# Binding an Acidic Groove Beside an Open Strand Edge

The target was aminoglycoside 2'-N-acetyltransferase I from Streptoalloteichus, an enzyme that acetylates aminoglycoside antibiotics. Its site poses a mixed chemical problem. Acidic side chains (D26, E28, D33, E144, D145, E148, D174) crowd the rim, strands around V74-V77 and S110-A111 offer backbone groups for hydrogen bonding, and V77, V79, F118 and Y119 form a greasy patch. A binder has to answer charge, backbone and grease at once.

Target sequence: MRTVRDEELTTAELAELRAFLDAAYDYEFGDEDWRHALGGWHVLGSVDGALVAHAAVIPRTLHSGSRAWRTGYVEAVGVRPDQRGHGHGRTVMLAAADHLRTTYELGALSAGPQNWAFYERLGWLRWTGPTFVEVNGERRRTTEDDGEVFVLPTPATGEFDQTAPLVCEWRSGDAW

The binder was a 64-residue miniprotein: an N-terminal loop followed by two helices.

Starting binder sequence: MAFTMKYSLNGNYRKRAERAIASLERRIAETGDPEEREKLERLLATKRERLAAYLEFAEEVKRR

Backbone model:
Amino acid sequence: MRTVRDEELTTAELAELRAFLDAAYDYEFGDEDWRHALGGWHVLGSVDGALVAHAAVIPRTLHSGSRAWRTGYVEAVGVRPDQRGHGHGRTVMLAAADHLRTTYELGALSAGPQNWAFYERLGWLRWTGPTFVEVNGERRRTTEDDGEVFVLPTPATGEFDQTAPLVCEWRSGDAW
Amino acid sequence: MAFTMKYSLNGNYRKRAERAIASLERRIAETGDPEEREKLERLLATKRERLAAYLEFAEEVKRR
């Protein structure tokens, strides 16, 4: 596993990563998904010099009540299709969690039901409270994301209530 | 079940699948080529079936 900043990747390496993610998402990975995976850190798993797994950790601010967390938001988690079932997803996520624990006040990600058990076994907690996105100082419900956001506490998280509102800042594309 | 569990580990598959379906619908409406239209319609049907299977699977997981 390599954990590197975005700017440590060459243009050629970024092109390879985009092609990897396109395949890992069955060619339903769009330009906005790609943009969401840039600007932070990348955890890269390789076997014999070839990329097999990836996770991006992107800075975001999440709020609940009066608490704001400098959050490492995990994006673009993928395993090369012909390499699934070998534990690479677990390995890349354990490395991402190590980075989160040393760098951020909270980890967070969005995952559909097909992956809930995977993240729960890694110690991620499914947020059960209502989700929101903040747009121009106003909260908007993201009901389609309710129950699909996971958090990972770090040494700096402090107390939190998983049943309370959870708010992300606006971005173009999928809010969560 | 009909839905394969080998998709990506994060993000919202439903939203991405819905966007892909909408894109195909647009291409079908825009093309004047009957062969292309038929090919796109077959792909659309496949993606709709896959999404439906996923939604059924997702509801089962939520009930656990």
């Amino acid at each position: 596993m390599r954990t590197v900043r975005d700017e440590e990747l060459t243009t050629a390496e970024l092109a390879e990563l985009r092609a990897f993610l396109d395949a890992a998402y069955d060619y339903e990975f769009g330009d906005e998904d790609w943009r969401h995976a840039l600007g932070g850190w990348h955890v890269l798993g390789s076997v014999d010099g070839a990329l097999v797994a990836h996770a991006a950790v992107i800075p975001r601010t999440l709020h609940s009540g009066s608490r704001a967390w400098r959050t490492g938001y995990v994006e673009a988690v993928g395993v090369r299709p012909d390499q699934r079932g070998h534990g690479h997803g677990r390995t890349v996520m354990l490395a991402a969690a190590d980075h989160l624990r040393t760098t951020y006040e909270l980890g967070a990600l969005s995952a559909g039901p097909q992956n809930w058990a995977f993240y729960e076994r890694l110690g991620w907690l499914r947020w059960t409270g209502p989700t929101f996105v903040e747009v121009n100082g106003e909260r908007r419900r993201t009901t389609e994301d309710d129950g699909e956001v996971f958090v990972l506490p770090t040494p700096a998280t402090g107390e939190f209530d998983q049943t309370a509102p959870l708010v992300c800042e606006w971005r173009s594309g999928d809010a969560w | 079940m009909a839905f394969t569990m080998k998709y990506s580990l994060n993000g919202n598959y439903r939203k991405r699948a819905e966007r892909a379906i909408a894109s195909l619908e647009r291409r079908i409406a825009e093309t004047g080529d009957p062969e292309e239209r038929e090919k796109l319609e077959r792909l659309l049907a496949t993606k709709r079936e896959r999404l439906a299977a996923y939604l059924e699977f997702a509801e089962e997981v939520k009930r656990r």

Structures and outcomes alike were computed from modelled interfaces; nothing was measured at the bench. Each mutant was compared with the working design, meaning the best one so far.

## The N-terminal loop

The first mutation was L9I. Binder L9 paired backbone to backbone with target V77, made backbone hydrogen bonds to N115 and Y119, and packed its side chain on V77 and F118. The predicted summary for L9I was a neutral change, so L9 stayed. I9 spread its packing over V77, V79, G89, F118 and Y119 but lost the backbone pairing with V77. One greasy side chain had replaced another of similar size, which probably explains the small effect.

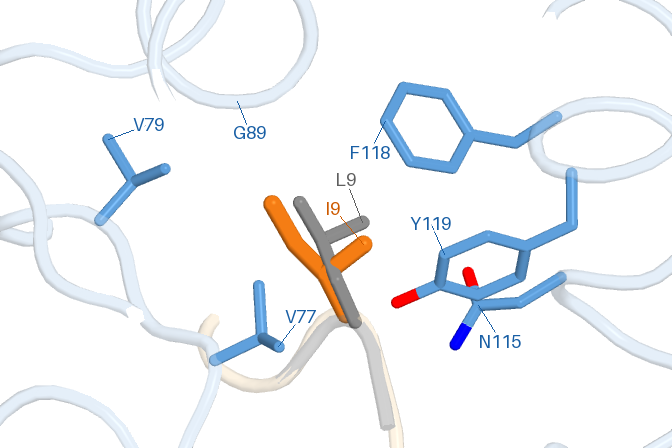
Close-up of L9I, with the old side chain in gray, the new one in orange and target residues V77, V79, G89, N115, F118 and Y119 in blue. Each close-up shows one of several predicted models, with close polar atoms joined by dashes; the text follows the consensus of the predictions, so the two can differ.

The next mutant, L9H, put a polar ring at the same position, where leucine had its backbone bonds and its packing on V77 and F118. Carrying L9H, the binder was predicted to be no different from the working design, which was kept. H9 left the greasy patch, packed on Y25, and used its side chain to hydrogen-bond R84 and the backbone of A24. These polar contacts may have made up for the lost packing.

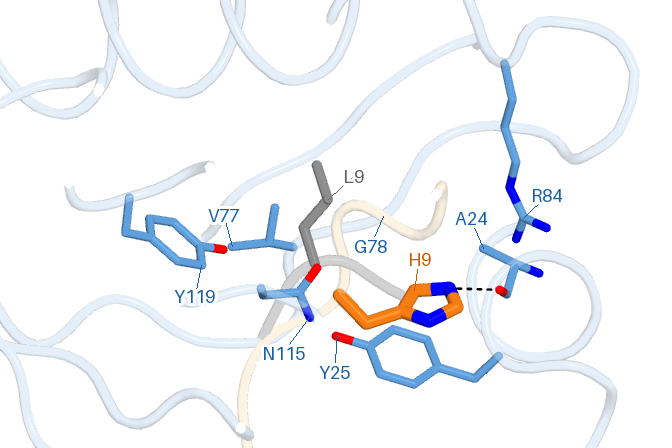
Close-up of L9H, with target residues A24, Y25, V77, G78, R84, N115 and Y119 drawn.

K6Q came next. Binder K6 lay near the edge of the site, only just within reach of target R84. The K6Q mutant, modelled in complex with the target, was seemingly no different as a binder, and K6 was retained. Q6 gained a backbone hydrogen bond to R84, but one added bond at the margin apparently counted for little.

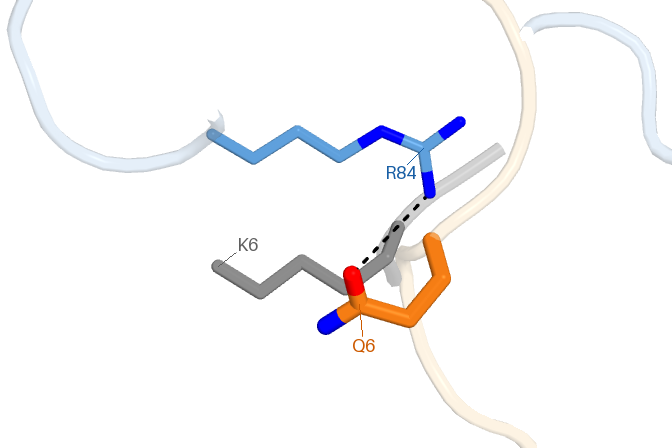
Close-up of K6Q, with target residue R84 drawn.

## Mid-loop and the second helix

Two mutations were then made together, N10Y and F57L. The side chain of loop residue N10 hydrogen-bonded the backbone of V74 and A76 and packed on E75 and V77, while F57 on helix 2 packed on Q114. Per the model, the pair probably impaired recognition of the target, and it was dropped. Y10 made only marginal contact with Y25, A111, Q114 and N115, and L57 only grazed Q114. L9 also lost its backbone bonds to V77 and Y119. Tyrosine may be too bulky for asparagine's place, though the two mutations cannot be separated here.

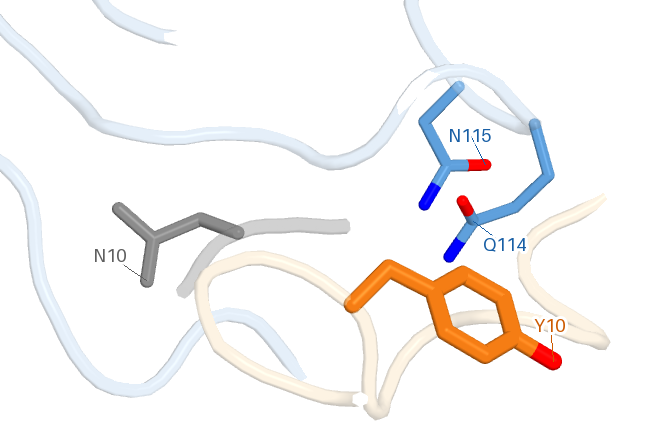
Close-up of N10Y, with the old binder laid onto the new pose and target residues Q114 and N115 drawn.

K62R swapped one basic residue for another near the end of helix 2, where K62 packed on W116. The predicted summary for K62R was a neutral change, and K62 remained. R62 kept the tryptophan contact and added a salt bridge with E148, while L9 lost its backbone bond to N115. Since both side chains are positively charged, a modest effect is unsurprising.

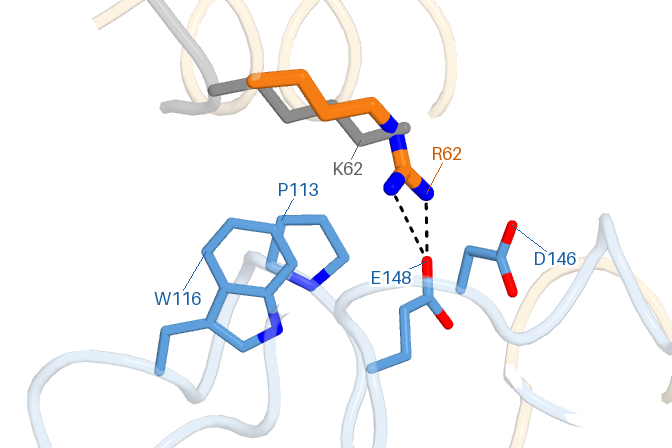
Close-up of K62R, with target residues P113, W116, D146 and E148 drawn.

## The loop's turn and the first helix

The next mutant combined Y7A and S8G. Y7 packed on D26; S8 packed on Y25 and made a backbone hydrogen bond to N115. Carrying Y7A and S8G, the binder was predicted to be stronger than the working design, and it became the new working design. A7 paired its backbone with V79 and packed on A24, P81 and R84, and G8 paired its backbone with A24. The N10 side chain also reached the backbone of S110. Smaller side chains may have let the loop sit closer to the target, but the credit cannot be divided between the two.

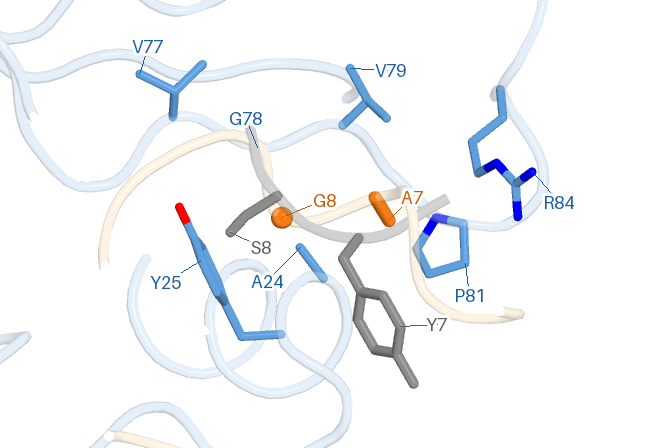
Close-up of Y7A and S8G, with the old binder laid onto the new pose and target residues A24, Y25, V77, G78, V79, P81 and R84 drawn.

R19L altered helix 1, where R19 formed salt bridges with target D33 and D174. The R19L mutant, modelled in complex with the target, was seemingly a much weaker binder, so R19 stayed. L19 found no lasting contact, and N10 lost its bond to the S110 backbone. Leucine carries no charge, so it probably left both acids without their partner.

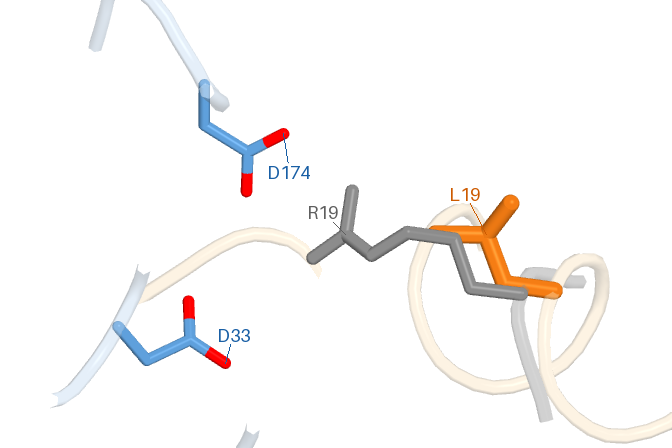
Close-up of R19L, with target residues D33 and D174 drawn.

N10R was paired with F57L. By now N10 made a backbone hydrogen bond to Y25, its side chain bonded Y25 and the backbone of V74, A76, V77 and S110, and it packed on E75, V77 and Y119. F57 still packed on Q114. Per the model, the pair probably impaired recognition of the target severely, and neither mutation was kept. The predicted placement was too uncertain for its contacts to be read, so they offer no explanation. Arginine's greater length and charge may have suited the position poorly, but F57L could also have contributed.

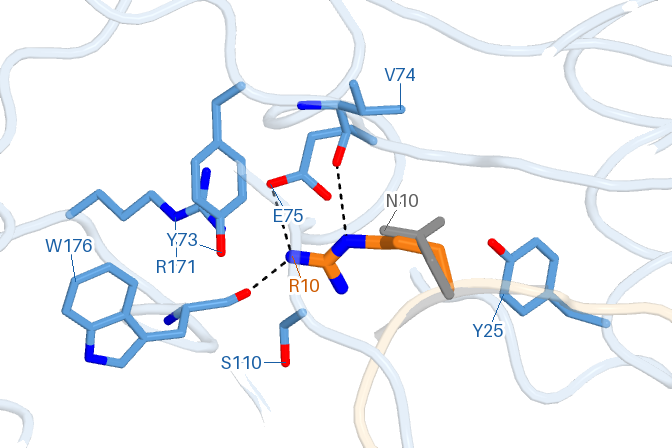
Close-up of N10R, with target residues Y25, Y73, V74, E75, S110, R171 and W176 drawn.

## The start and centre of the loop

K6P returned to the loop residue that lay near R84 with little firm contact. The predicted summary for K6P was an improvement, and P6 entered the working design. Yet P6 only brushed A24, D26 and R84, and N10 lost its bond to the S110 backbone, so the contacts do not explain the gain. Proline's rigidity may have helped to hold the loop in a suitable shape.

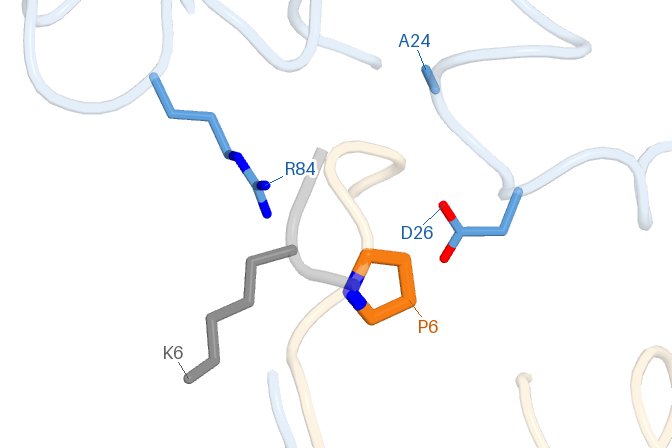
Close-up of K6P, with target residues A24, D26 and R84 drawn.

M5A shortened the neighboring side chain. M5 made a backbone hydrogen bond to R84 and packed on Q114. Carrying M5A, the binder was predicted to be stronger than the working design, and A5 was carried forward. A5 kept both contacts, while P6 now packed on Y25 and made its own backbone bond to R84. Y54 lost its packing on Q114. The smaller residue perhaps gave P6 room to settle.

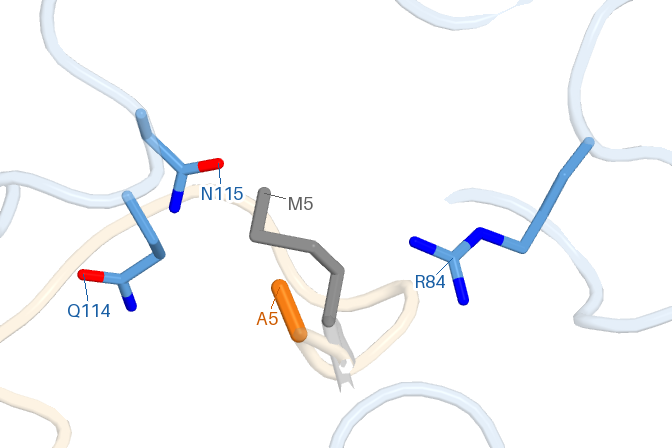
Close-up of M5A, with target residues R84, Q114 and N115 drawn.

N10D exchanged an amide for an acid. N10 made a backbone bond to Y25, side-chain bonds to Y25 and to the backbone of V74, A76 and V77, and packed on E75 and V77. The N10D mutant, modelled in complex with the target, was seemingly no different as a binder, and N10 was kept. D10 still bonded Y25 and the backbone of A76 and V77 through its side chain, but it lost V74 and sat close to the like charge of E75. Its similar size and polarity may explain why it was tolerated.

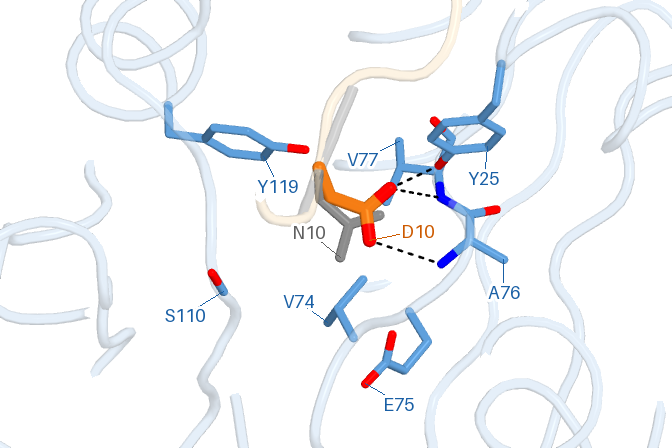
Close-up of N10D, with target residues Y25, V74, E75, A76, V77, S110 and Y119 drawn.

G11Y placed a large ring where glycine had paired its backbone with S110 and G112. Per the model, G11Y probably impaired recognition of the target badly, and G11 was restored. Y11 packed on Y25 and kept the G112 pairing but lost S110. Backbone bonds from P6 to R84 and from L9 to N115 went too. Bulk at a position that had none probably disturbed the loop.

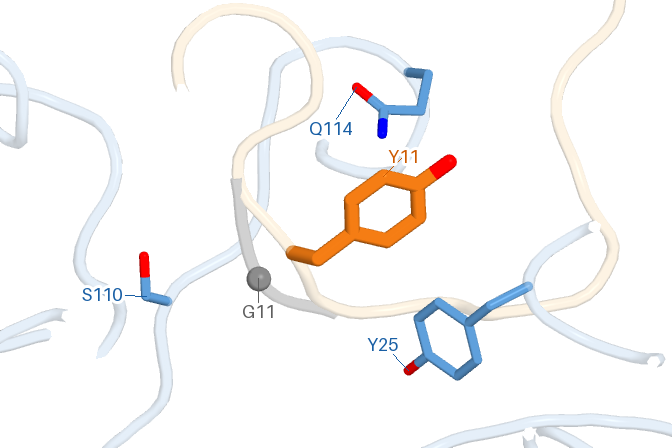
Close-up of G11Y, with target residues Y25, S110 and Q114 drawn.

A5S tested a small polar residue at position 5, where A5 made its backbone bond to R84 and packed on Q114. The predicted summary for A5S was a neutral change, and A5 stayed. S5 made the same contacts. The two residues are close in size, and the added hydroxyl found no partner on the target.

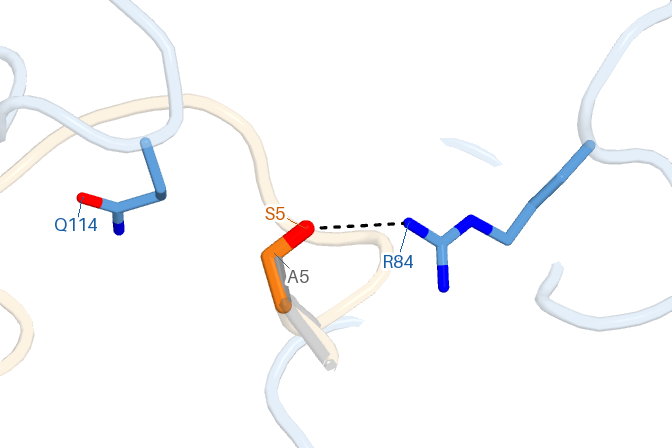
Close-up of A5S, with target residues R84 and Q114 drawn.

## Loop and helices together

L9F and R19F were introduced together. L9 made backbone bonds to Y25, V77, N115 and Y119 and packed on V77 and F118; R19 bridged D33 and D174. Carrying L9F and R19F, the binder was predicted to be weaker than the working design, which stood. F9 kept those backbone bonds and packed more widely, adding V79, N115 and Y119, but F19 held nothing steadily. Losing the charge at position 19 is the likelier cause, given R19L, though L9F was not tested alone.

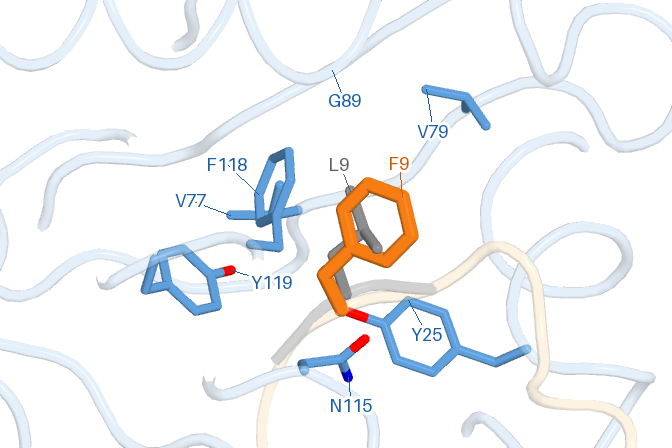
Close-up of L9F, with target residues Y25, V77, V79, G89, N115, F118 and Y119 drawn.

P6K put lysine back at position 6, where P6 packed on Y25 and made a backbone bond to R84. The P6K mutant, modelled in complex with the target, was seemingly a weaker binder, so proline stayed. K6 formed a salt bridge with D26 but lost both of proline's contacts, and R16 lost its salt bridge with D33. The new charge pair apparently did not repay those losses.

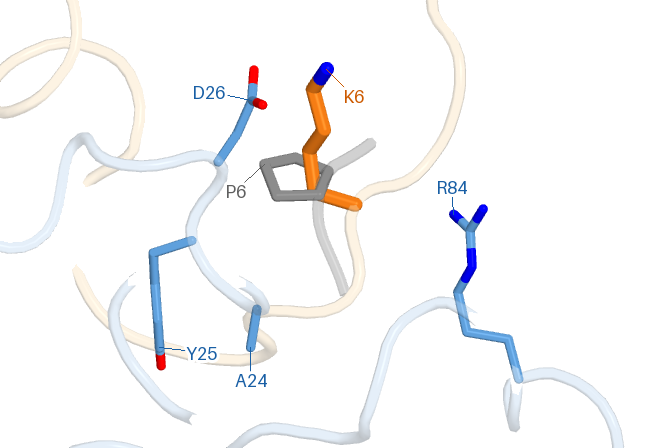
Close-up of P6K, with target residues A24, Y25, D26 and R84 drawn.

R50I removed a charge from helix 2, where R50 formed a salt bridge with D26. Per the model, R50I probably impaired recognition of the target severely, and R50 was kept. I50 made no lasting contact, and P6 lost its hold on Y25 and R84. An uncharged side chain cannot replace the salt bridge to D26, which probably accounts for much of the damage.

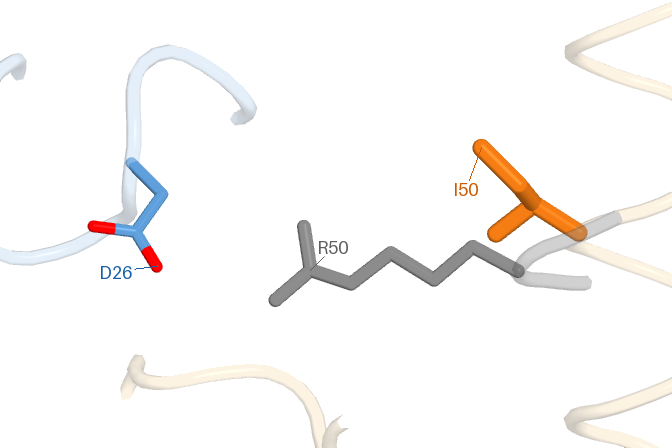
Close-up of R50I, with target residue D26 drawn.

A5L and P6V enlarged one loop residue and replaced the proline beside it. A5 made its backbone bond to R84 and packed on Q114; P6 packed on Y25 and bonded R84 through its backbone. The predicted summary for A5L with P6V was a large setback, and both were rejected. L5 only skimmed Q114, V6 packed on R84, and both backbone bonds to R84 disappeared. Leucine's bulk may have displaced the loop, but the loss of proline cannot be ruled out.

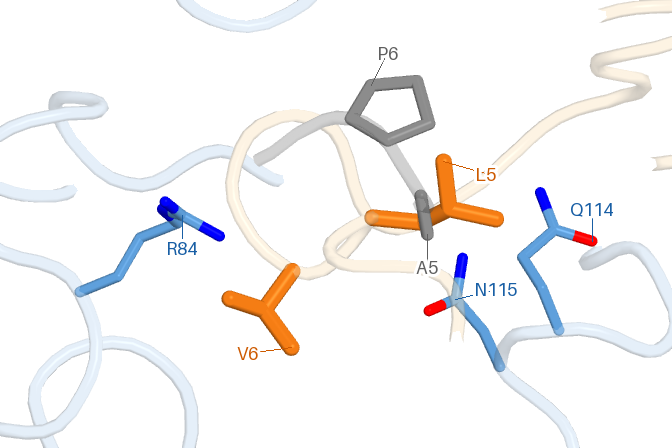
Close-up of P6V and A5L, with the old binder laid onto the new pose and target residues R84, Q114 and N115 drawn.

R16K and K47N changed both helices. R16 packed on Y25 and E28 and bridged D33, while K47 bridged E28. Carrying R16K and K47N, the binder was predicted to be weaker than the working design, which again was unchanged. K16 kept D33 and added D174 but lost its packing, and N47 made no steady contact. Neutral asparagine could not replace the charge pairing with E28, a plausible cause, though the two mutations were not separated.

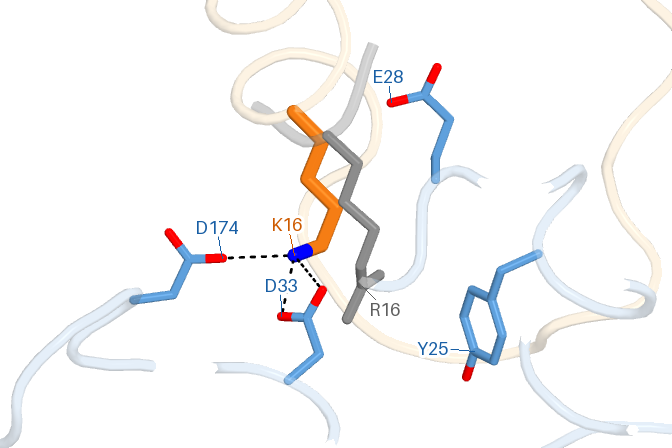
Close-up of R16K, with target residues Y25, E28, D33 and D174 drawn.

## The best design

The best design overall carried M5A, K6P, Y7A and S8G, and was predicted to be a far stronger binder than the starting one.

Final binder sequence: MAFTAPAGLNGNYRKRAERAIASLERRIAETGDPEEREKLERLLATKRERLAAYLEFAEEVKRR

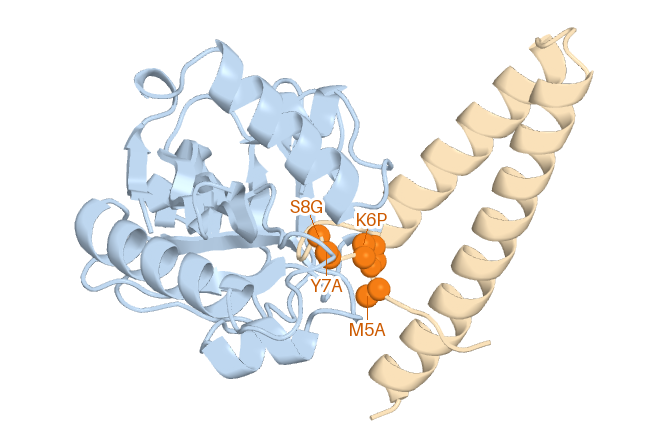
The whole final complex, with the target in pale blue, the binder in pale orange and the side chains that differ from the start as orange spheres.

## What this target wants from a binder

The predictions favor a compact loop laid along the target's strands, flanked by basic helices. At positions 5, 7 and 8 they favor small residues: alanine or serine at 5, and alanine and glycine together at 7 and 8. Position 6 favored proline over lysine, though its direct contacts explained only part of that.

Position 9 needs its backbone bonds and tolerated leucine, isoleucine or histidine. Position 10 wants a compact polar side chain that can reach the strand backbone; asparagine and aspartate served, while tyrosine and arginine fared poorly alongside F57L. Position 11 is best left as glycine.

On the helices, R19 and R50 should keep their positive charge to face D33, D174 and D26. R16 and K47 probably deserve the same care, although they were only changed together. Position 62 accepted either lysine or arginine against W116.

What to avoid, then, is bulk in the tight parts of the loop and uncharged side chains opposite the acidic rim.